Side chains at an antibody interface with TSTD1

The starting design is an antibody Fv that sits against a helix and neighbouring loops of its target, thiosulfate sulfurtransferase like domain containing 1 (TSTD1), from Tetrapoda. Nothing here is measured in a laboratory: structures and outcomes alike are computed.

Target sequence: MSLGWPTRYLHKLLARASSTQAPGIMDRAHVISYKDLKALIASGKAHIVDVRSPEEVANGRIDDSVNIPVADVEEALKMDPETFKMKYIVDKPRLDDENLIFHCQMGRRGAQATETAIKLGYTKARNYAGGYKEWSEKEGK

Starting design: VH: EVQLVESGGGLVQPGGSLRLSCAASGFTISNSYMHWVRQAPGKGLEWVARIYPSDSSTNYADSVKGRFTISADTSKNTAYLQMNSLRAEDTAVYYCAREPFTDDGYGPVYWGQGTLVTVSS VL: DIQMTQSPSSLSASVGDRVTITCRASQDIITYLAWYQQKPGKAPKLLIYSASTLESGVPSRFSGSGSGTDFTLTISSLQPEDFATYYCQQLLDWPLTFGQGTKVEIK

Folding the sequences together gives this model.
């Protein structure tokens, strides 16, 4: 009695594994909801990078976030840990950090930052896709 | 003032290649997503590819992966779509579109006029 | 891939009518949805982004609503220049899929 596995299904999985592109930045594995982000912050584990402009951050931010504008993210993540800490005052994230979260105003810049981080080896980076727009609305700001 | 001008479309046989260009003015492409979107005659819109020129990151529709390559030359303020192994189903008007990177909820906002690619024997 | 289904595929309406077009996503896309208008021989024009935010220069008779999987474009009082094809597009995940379009025709 043979097990009848669909060959087409296996080809689909292999094709995805062989892609030279970074994983989709809006992939569910790389997105975090408002509810889950709020819980992560409450547990003290969140490492939040706000990739908006300094002007946007000056008008409101998620508490304890670090501002690294999206155009600077690749250079920032390539810095040695000492240089990163001197510039951004927080420790550079580890490559295996499960709690590295990028966000912007409405999700697109955060998605790009997440993709950039994944290409550099931060394979568990996530985008808070609702962004500061959602955050401020739900927090009553 | 933002303008996108596509060129390079034409008639090509199946299996052939074309390179589309999207010359941009009124903004610097390094601070945008640049997209290609196509529309087959009488059909709807199909997103094809995007590039973030600042770090050259790209994504593609499954229908074109491995055959099409999006690229950008920031010194010429121009995006490109290299199309190889063309098929009849690639026949479409190809639009270049800009998604501004200063506001991040938009999608493609500014569109070129489109350039027609016909793949036929 | 996230599938986007528009309804109806086409409709006929008179000037002054209220027109409603719906778009359904195959999975939760939060508010990552845009609406476009396209006239024959022209490139698409962005009307609404982030599900409900009106693009600059777009008349206030256009509005968008919804979140999650169900979204609506409404034209409160149809004008002669509104006869066109309308598309939704999800912006959550690659590929950034469009709906199949809704053609709005003069009655």
């Amino acid at each position: 009695m043979s097990l009848g596995w669909p060959t087409r299904y296996l080809h689909k999985l292999l094709a995805r594994a062989s892609s030279t592109q970074a994983p989709g930045i809006m992939d569910r594995a790389h997105v975090i909801s408002y509810k889950d982000l709020k819980a992560l912050i409450a547990s003290g584990k969140a490492h939040i990078v706000d990739v908006r402009s300094p002007e946007e951050v000056a008008n409101g931010r998620i508490d304890d976030s670090v501002n690294i504008p999206v155009a600077d993210v690749e250079e920032a993540l390539k810095m040695d840990p000492e240089t990163f800490k001197m510039k951004y005052i927080v420790d550079k994230p580890r490559l295996d950090d499960e709690n590295l979260i990028f966000h912007c105003q409405m999700g697109r810049r955060g998605a790009q930052a997440t993709e950039t981080a994944i290409k550099l080896g931060y394979t568990k980076a996530r985008n808070y896709a609702g962004g500061y727009k959602e955050w401020s609305e739900k927090e009553g700001k | 003032e933002v303008q996108l001008v596509e060129s390079g479309g034409g008639l090509v046989q199946p299996g052939g290649s074309l390179r589309l260009s999207c010359a941009a003015s009124g903004f610097t492409i390094s601070n945008s997503y640049m997209h290609w979107v196509r529309q087959a005659p009488g059909k709807g819109l199909e997103w094809v590819a995007r590039i973030y020129p600042s770090d050259s990151s790209t994504n593609y529709a499954d229908s074109v992966k491995g055959r099409f390559t999006i690229s950008a030359d920031t010194s010429k303020n121009t995006a490109y779509l290299q199309m190889n192994s063309l098929r009849a189903e690639d026949t479409a008007v190809y639009y270049c579109a800009r998604e501004p990177f200063t506001d991040d909820g938009y999608g493609p906002v500014y569109w070129g006029q489109g350039t027609l690619v016909t793949v036929s024997s | 891939d996230i599938q986007m289904t528009q309804s109806p595929s086409s409709l006929s309406a008179s000037v002054g009518d209220r027109v409603t077009i719906t778009c359904r996503a195959s999975q939760d896309i939060i508010t990552y949805l845009a609406w476009y208008q396209q006239k024959p021989g022209k490139a698409p024009k962005l009307l609404i982004y982030s599900a409900s935010t009106l693009e600059s220069g777009v008349p206030s008779r256009f509005s968008g609503s919804g979140s999650g999987t169900d979204f609506t474009l409404t034209i409160s009082s149809l004008q002669p220049e509104d006869f066109a094809t309308y598309y939704c597009q999800q912006l959550l995940d690659w590929p950034l899929t469009f709906g199949q379009g809704t053609k709005v025709e003069i009655k």

Numbering runs sequentially along each chain, without an antibody scheme. Heavy-chain Tyr33, Arg50, Tyr52, Asp55 and Ser57 surround target Gln112. In the third heavy-chain loop, Glu99 pairs with target Arg108, while Asp104 pairs with target Arg109 and hydrogen-bonds to nearby target backbone. The light chain lies against target Met26 and Met106. Each step modifies the current lead, the best design so far, and is judged against it.

The first step puts leucine in place of heavy-chain Phe101, which rests against target Val70, Arg109 and Gln112. With this substitution, affinity will probably increase. The leucine packs against only Arg109, while heavy-chain Asn31 reaches target Ala71 and heavy-chain Tyr106 reaches target Arg108. A smaller, more flexible hydrophobic side chain may let the loop settle more comfortably. This variant becomes the current lead.

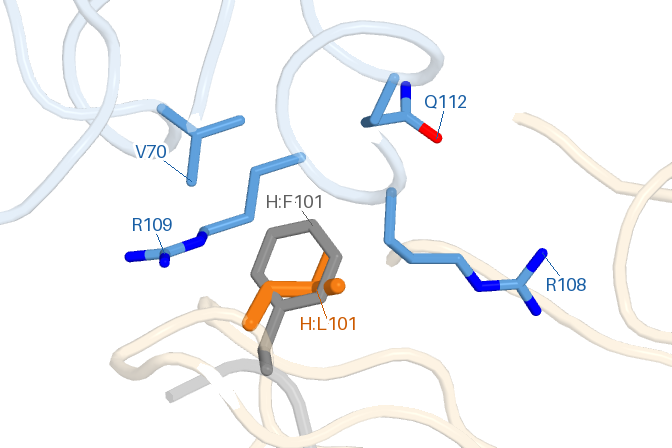
Leucine (orange) in place of heavy-chain Phe101 (gray), with target Val70, Arg108, Arg109 and Gln112 in blue. The close-ups each come from a single predicted structure, whose polar contacts are dashed; only those that persist from model to model count as bonds in the text.

Next comes serine in place of heavy-chain Asp103, which only grazes target Arg109. If tested, this variant should come out behind the current lead. The serine brushes target Met106, and heavy-chain Asp104 gains hydrogen bonds to target backbone, but the new Asn31 and Tyr106 contacts disappear. A negative charge near the target's arginines may help even without a steady salt bridge. The aspartate stays.

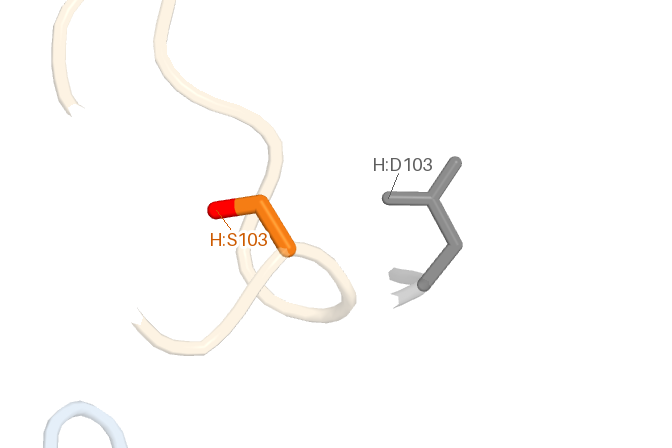
Serine in place of heavy-chain Asp103, with the old binder laid onto the new pose and no target residue close enough to draw.

Now asparagine goes in place of heavy-chain Tyr106, whose ring lies on target Met106 and Arg108. When you put it into the binder, predicted affinity holds. The asparagine makes no lasting contact, so the ring's packing seems to contribute little. The current lead keeps its tyrosine.

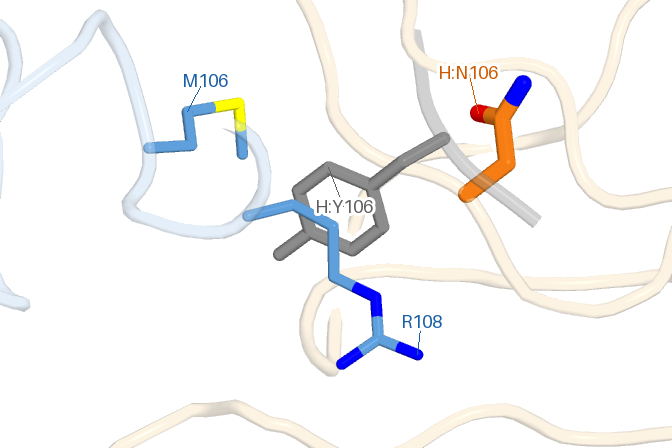
Asparagine in place of heavy-chain Tyr106, beside target Met106 and Arg108.

The following step tries leucine in place of heavy-chain Glu99, the salt-bridge partner of target Arg108. The prediction is a large loss of affinity. No reliable bound arrangement emerges, so there are no new contacts to read. Leucine cannot balance the arginine's charge, which is the likely cause, and the glutamate is retained.

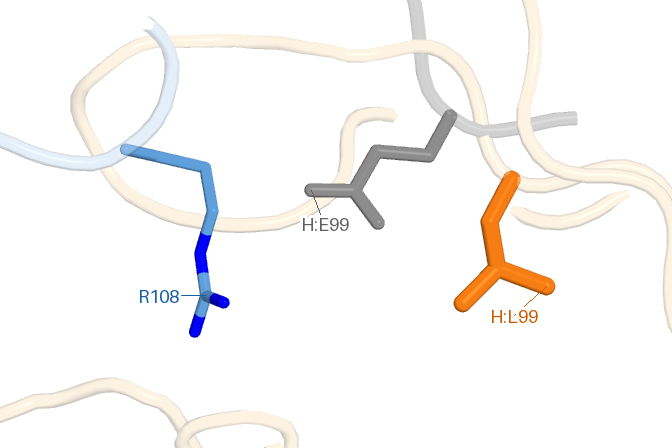
Leucine in place of heavy-chain Glu99, with target Arg108.

Three heavy-chain substitutions then arrive together: leucine in place of Tyr33, proline in place of Asp55 and leucine in place of Tyr106. Tyr33 hydrogen-bonds to target Gln112, Asp55 bonds to target Gln112, Thr116 and Lys119, and Tyr106 lies on target Met106 and Arg108. The variant shows reduced binding in the model. Heavy-chain Leu33 makes only glancing contact, Pro55 rests on target Glu74 and Thr116 without hydrogen bonds, and Leu106 has no steady partner. Losing polar contacts around Gln112 is a plausible explanation, though no single substitution can be blamed. None is kept.

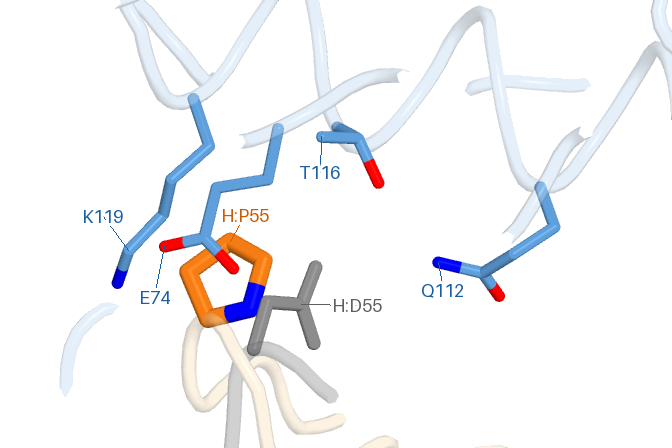
Proline in place of heavy-chain Asp55, with target Glu74, Gln112, Thr116 and Lys119.

Consider tyrosine in place of heavy-chain Leu101, which packs against target Arg109. In this event, affinity will probably fall sharply. The model cannot place the binder with confidence. Phenylalanine was tolerated here, so the added hydroxyl may overfill a tight space or be buried without a partner. Leucine remains.

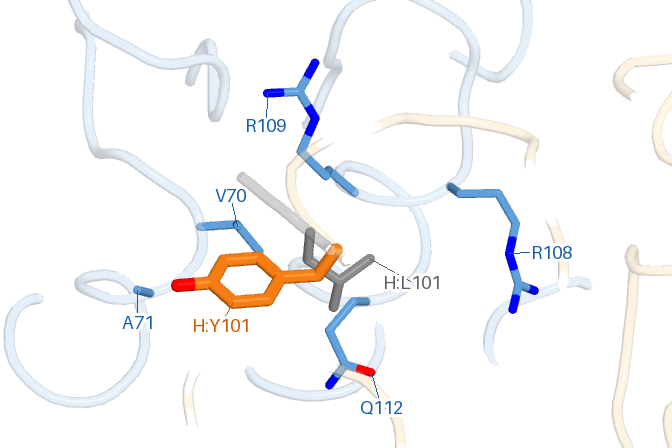
Tyrosine in place of heavy-chain Leu101, among target Val70, Ala71, Arg108, Arg109 and Gln112.

Another step places leucine in place of light-chain Ser50, which scarcely reaches target Met106. If tested, it should come out ahead of the current lead. The leucine packs on the methionine, and heavy-chain Asp104 regains hydrogen bonds to the backbone of target Gln105 and Met106. A longer nonpolar side chain probably covers the methionine better than serine can. The substitution is carried forward.

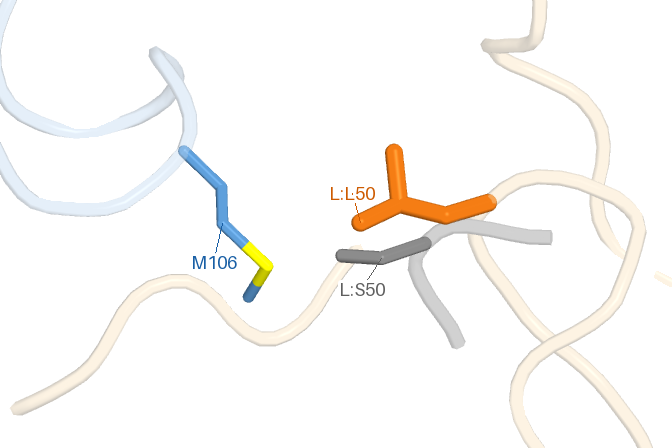
Leucine in place of light-chain Ser50, next to target Met106.

The next heavy-chain combination is aspartate in place of Ser57, isoleucine in place of Leu101 and asparagine in place of Tyr106. At this point Ser57 hydrogen-bonds to target Glu115, Leu101 lightly touches target Val70, Arg108, Arg109 and Gln112, and Tyr106 has no steady contact. When you put all three into the binder, predicted affinity falls steeply. No dependable complex is modelled. The asparagine was harmless alone in an earlier lead, so suspicion falls on aspartate repelling Glu115 or isoleucine's branched shape fitting poorly. The set is dropped.

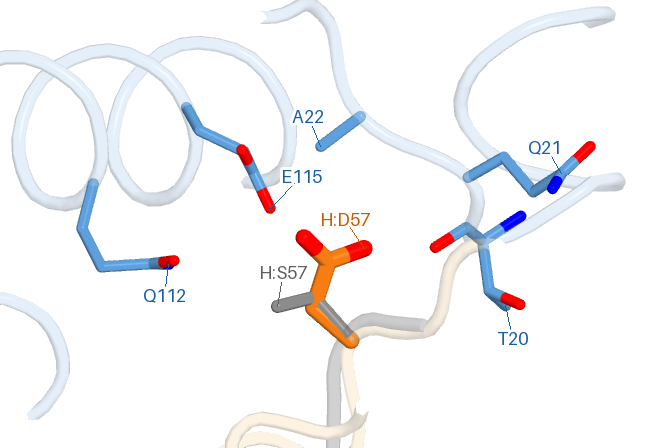
Aspartate in place of heavy-chain Ser57, laid onto the earlier design's pose, near target Gln21, Gln112 and Glu115.

Valine is then tried in place of heavy-chain Ser57, with its hydrogen bond to target Glu115. This variant gives a large predicted loss. Its position on the target becomes uncertain. Valine is bulkier and has no hydroxyl, either of which could matter in these polar surroundings. Serine stays.

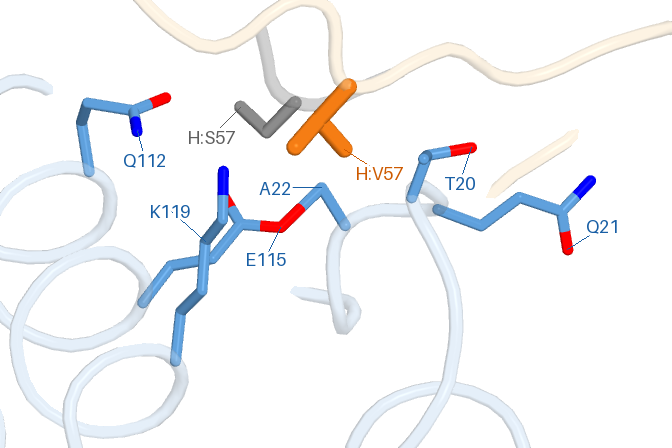
Valine in place of heavy-chain Ser57, near target Gln21, Gln112, Glu115 and Lys119.

The next step combines phenylalanine in place of heavy-chain Tyr52, aspartate in place of heavy-chain Glu99 and proline in place of light-chain Leu92. The tyrosine packs on target Gln112, the glutamate pairs with target Arg108, and the leucine touches target Met26 and shares a backbone hydrogen bond with target Ile25. The variant shows improved binding in the model. The phenylalanine adds contacts with target Val70 and Ala71, the aspartate preserves the salt bridge, and the proline keeps the backbone bond while packing on Ile25. Better nonpolar packing with the charge pair intact may explain the gain, but the credit cannot be divided. All three enter the current lead.

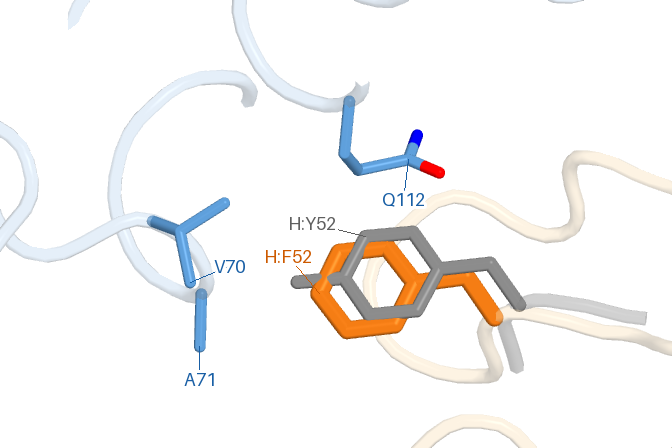
Phenylalanine in place of heavy-chain Tyr52, with target Val70, Ala71 and Gln112.

Now take proline in place of heavy-chain Leu101, which packs on target Arg109 and bonds to it through its backbone. With this change, affinity will probably decrease greatly. Proline keeps both contacts, but the binder shifts: heavy-chain Phe52 leaves target Ala71, and heavy-chain Asp104 loses contacts with target Cys104 and Gln105. The rigid ring probably reshapes the loop, and new contacts elsewhere do not compensate. Leucine is retained.

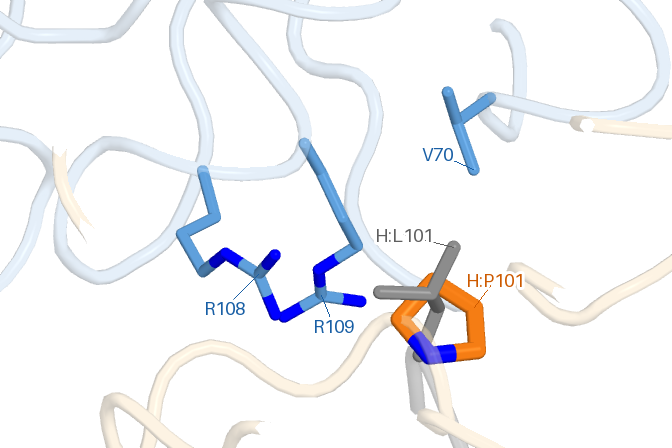
Proline in place of heavy-chain Leu101, with target Val70, Arg108 and Arg109.

Tyrosine next goes in place of heavy-chain Asp99, which forms the salt bridge to target Arg108. If tested, it should come out far behind the current lead. The model finds no convincing way to dock it. An aromatic ring can stack on arginine, but here it apparently cannot replace a compact negative charge. It is set aside.

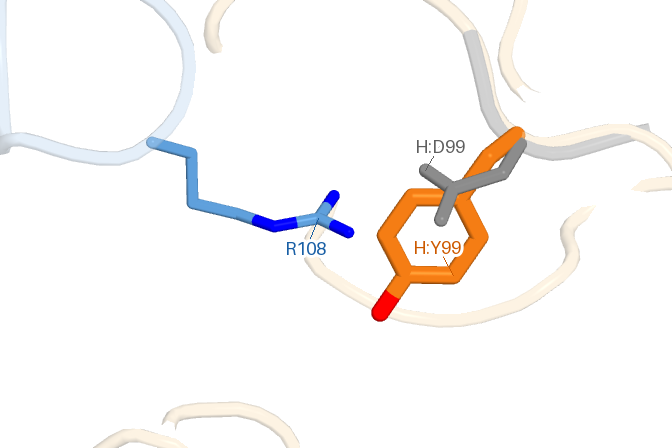
Tyrosine in place of heavy-chain Asp99, laid onto the earlier design's pose, with target Arg108.

Then comes threonine in place of heavy-chain Ser57, now hydrogen-bonded to target Gln112. When you put it into the binder, expected affinity is about the same. Threonine keeps the bond and also packs on target Glu115. It is nearly the shape of valine, so the contrast suggests that the hydroxyl is what matters, although valine was tried in an earlier lead. The current lead is unchanged.

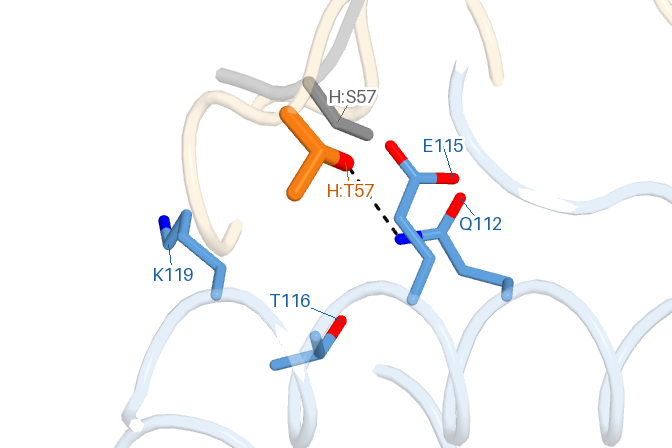
Threonine in place of heavy-chain Ser57, with target Gln112, Glu115, Thr116 and Lys119.

A further step uses tryptophan in place of heavy-chain Asp99, the partner of target Arg108. The result is a large predicted loss. No trustworthy bound structure appears. Like leucine and tyrosine, tryptophan removes the charge, and its bulk may add crowding. Aspartate stays.

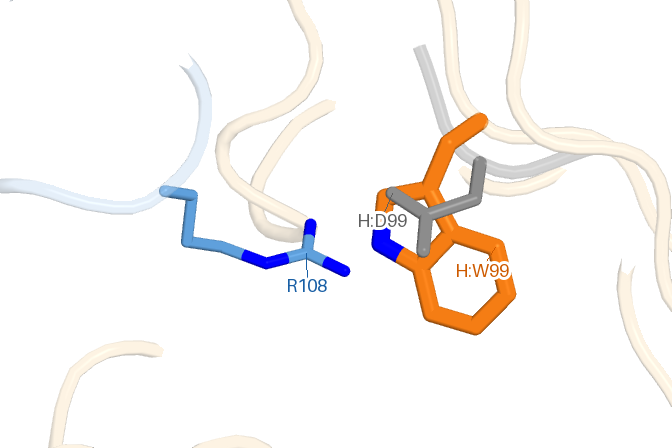
Tryptophan in place of heavy-chain Asp99, laid onto the earlier design's pose, with target Arg108.

Next are tyrosine in place of heavy-chain Ser57, asparagine in place of heavy-chain Asp99 and glycine in place of light-chain Leu91. The serine bonds to target Gln112, the aspartate pairs with target Arg108, and the leucine just brushes that arginine. The variant shows greatly reduced binding in the model. Its placement is too uncertain to give contacts. Losing the charge at heavy-chain position 99 fits the earlier pattern, but the large tyrosine or flexible glycine could also be responsible. None is adopted.

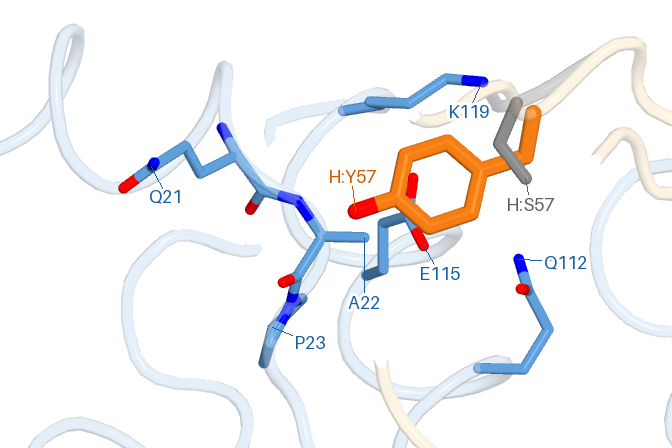
Tyrosine in place of heavy-chain Ser57, laid onto the earlier design's pose, near target Gln21, Ala22, Gln112 and Glu115.

Lysine is now put in place of heavy-chain Ser56, which makes only faint contact with target Lys119. In this event, affinity will probably stay put. The new contact is equally faint, suggesting that the side chain can point into solvent and avoid the like charge. The current lead keeps serine.

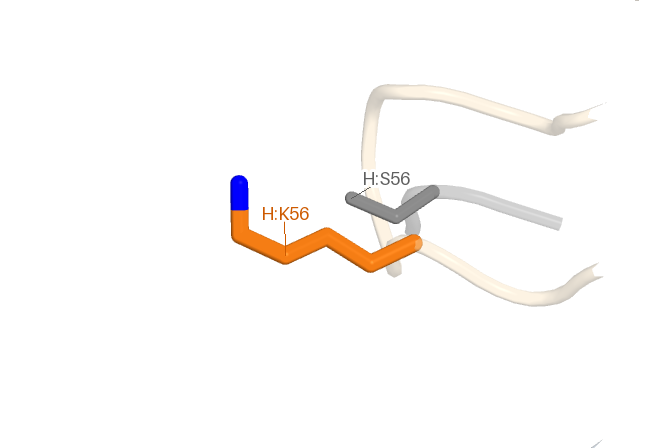
Lysine in place of heavy-chain Ser56, with no target residue close enough to draw.

Asparagine then goes in place of heavy-chain Arg50, which hydrogen-bonds to target Gln112 and forms a salt bridge with target Glu115. If tested, it should come out behind the current lead. It makes no steady contact, probably because it lacks arginine's reach and charge. A new hydrogen bond from heavy-chain Ser57 to target Lys119 does not make up the difference, and arginine stays.

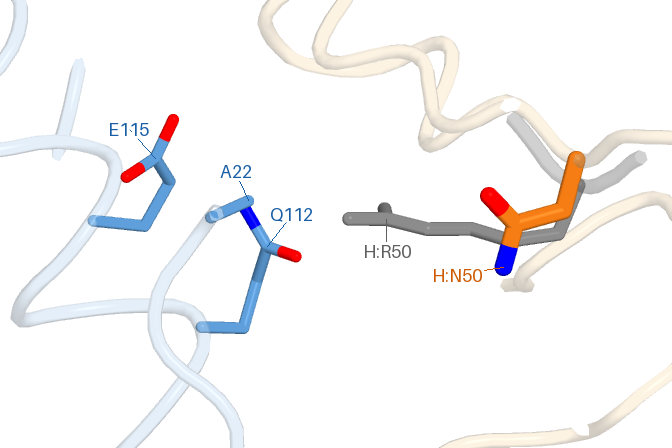
Asparagine in place of heavy-chain Arg50, with target Ala22, Gln112 and Glu115.

The best design overall therefore carries heavy-chain Phe52, Asp99 and Leu101 with light-chain Leu50 and Pro92. It is predicted to bind far better than the starting design, and its interface is modelled with confidence.

Final design: VH: EVQLVESGGGLVQPGGSLRLSCAASGFTISNSYMHWVRQAPGKGLEWVARIFPSDSSTNYADSVKGRFTISADTSKNTAYLQMNSLRAEDTAVYYCARDPLTDDGYGPVYWGQGTLVTVSS VL: DIQMTQSPSSLSASVGDRVTITCRASQDIITYLAWYQQKPGKAPKLLIYLASTLESGVPSRFSGSGSGTDFTLTISSLQPEDFATYYCQQLPDWPLTFGQGTKVEIK

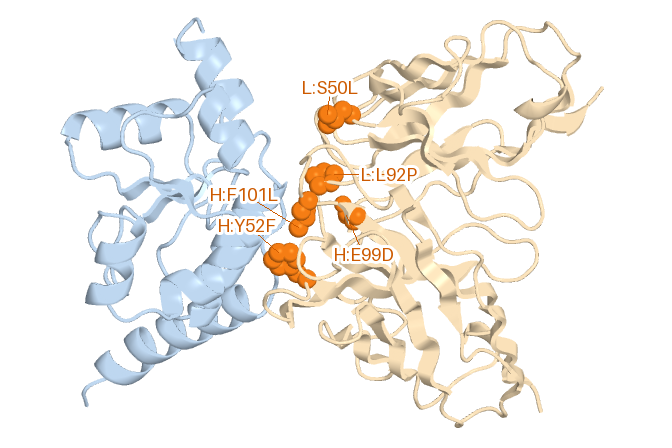
The final complex, with the target in pale blue, the binder in pale orange and the side chains that differ from the start as orange spheres.

Against this target, the predictions favor a binder that answers each central charge with its opposite. Target Arg108 wants aspartate or glutamate at heavy-chain 99, and target Glu115 wants arginine at heavy-chain 50. Heavy-chain Asp103 is worth keeping near target Arg109, while heavy-chain Asp104, though never varied, makes extensive contacts with that arginine and the preceding loop. Around target Gln112, the predictions favor hydrogen-bonding side chains: serine or threonine at heavy-chain 57, and probably heavy-chain Tyr33 and Asp55, which were only replaced as part of a group.

The favored nonpolar contacts are leucine at heavy-chain 101 against target Arg109 and leucine at light-chain 50 against target Met106. Heavy-chain Phe52 on target Val70 and Ala71 and light-chain Pro92 on target Ile25 belong to the best design, though neither was tested alone. Heavy-chain 56 and 106 each tolerate the one substitution tried alone. The predictions argue most strongly against an uncharged residue at heavy-chain 99, valine at heavy-chain 57, and tyrosine or proline at heavy-chain 101.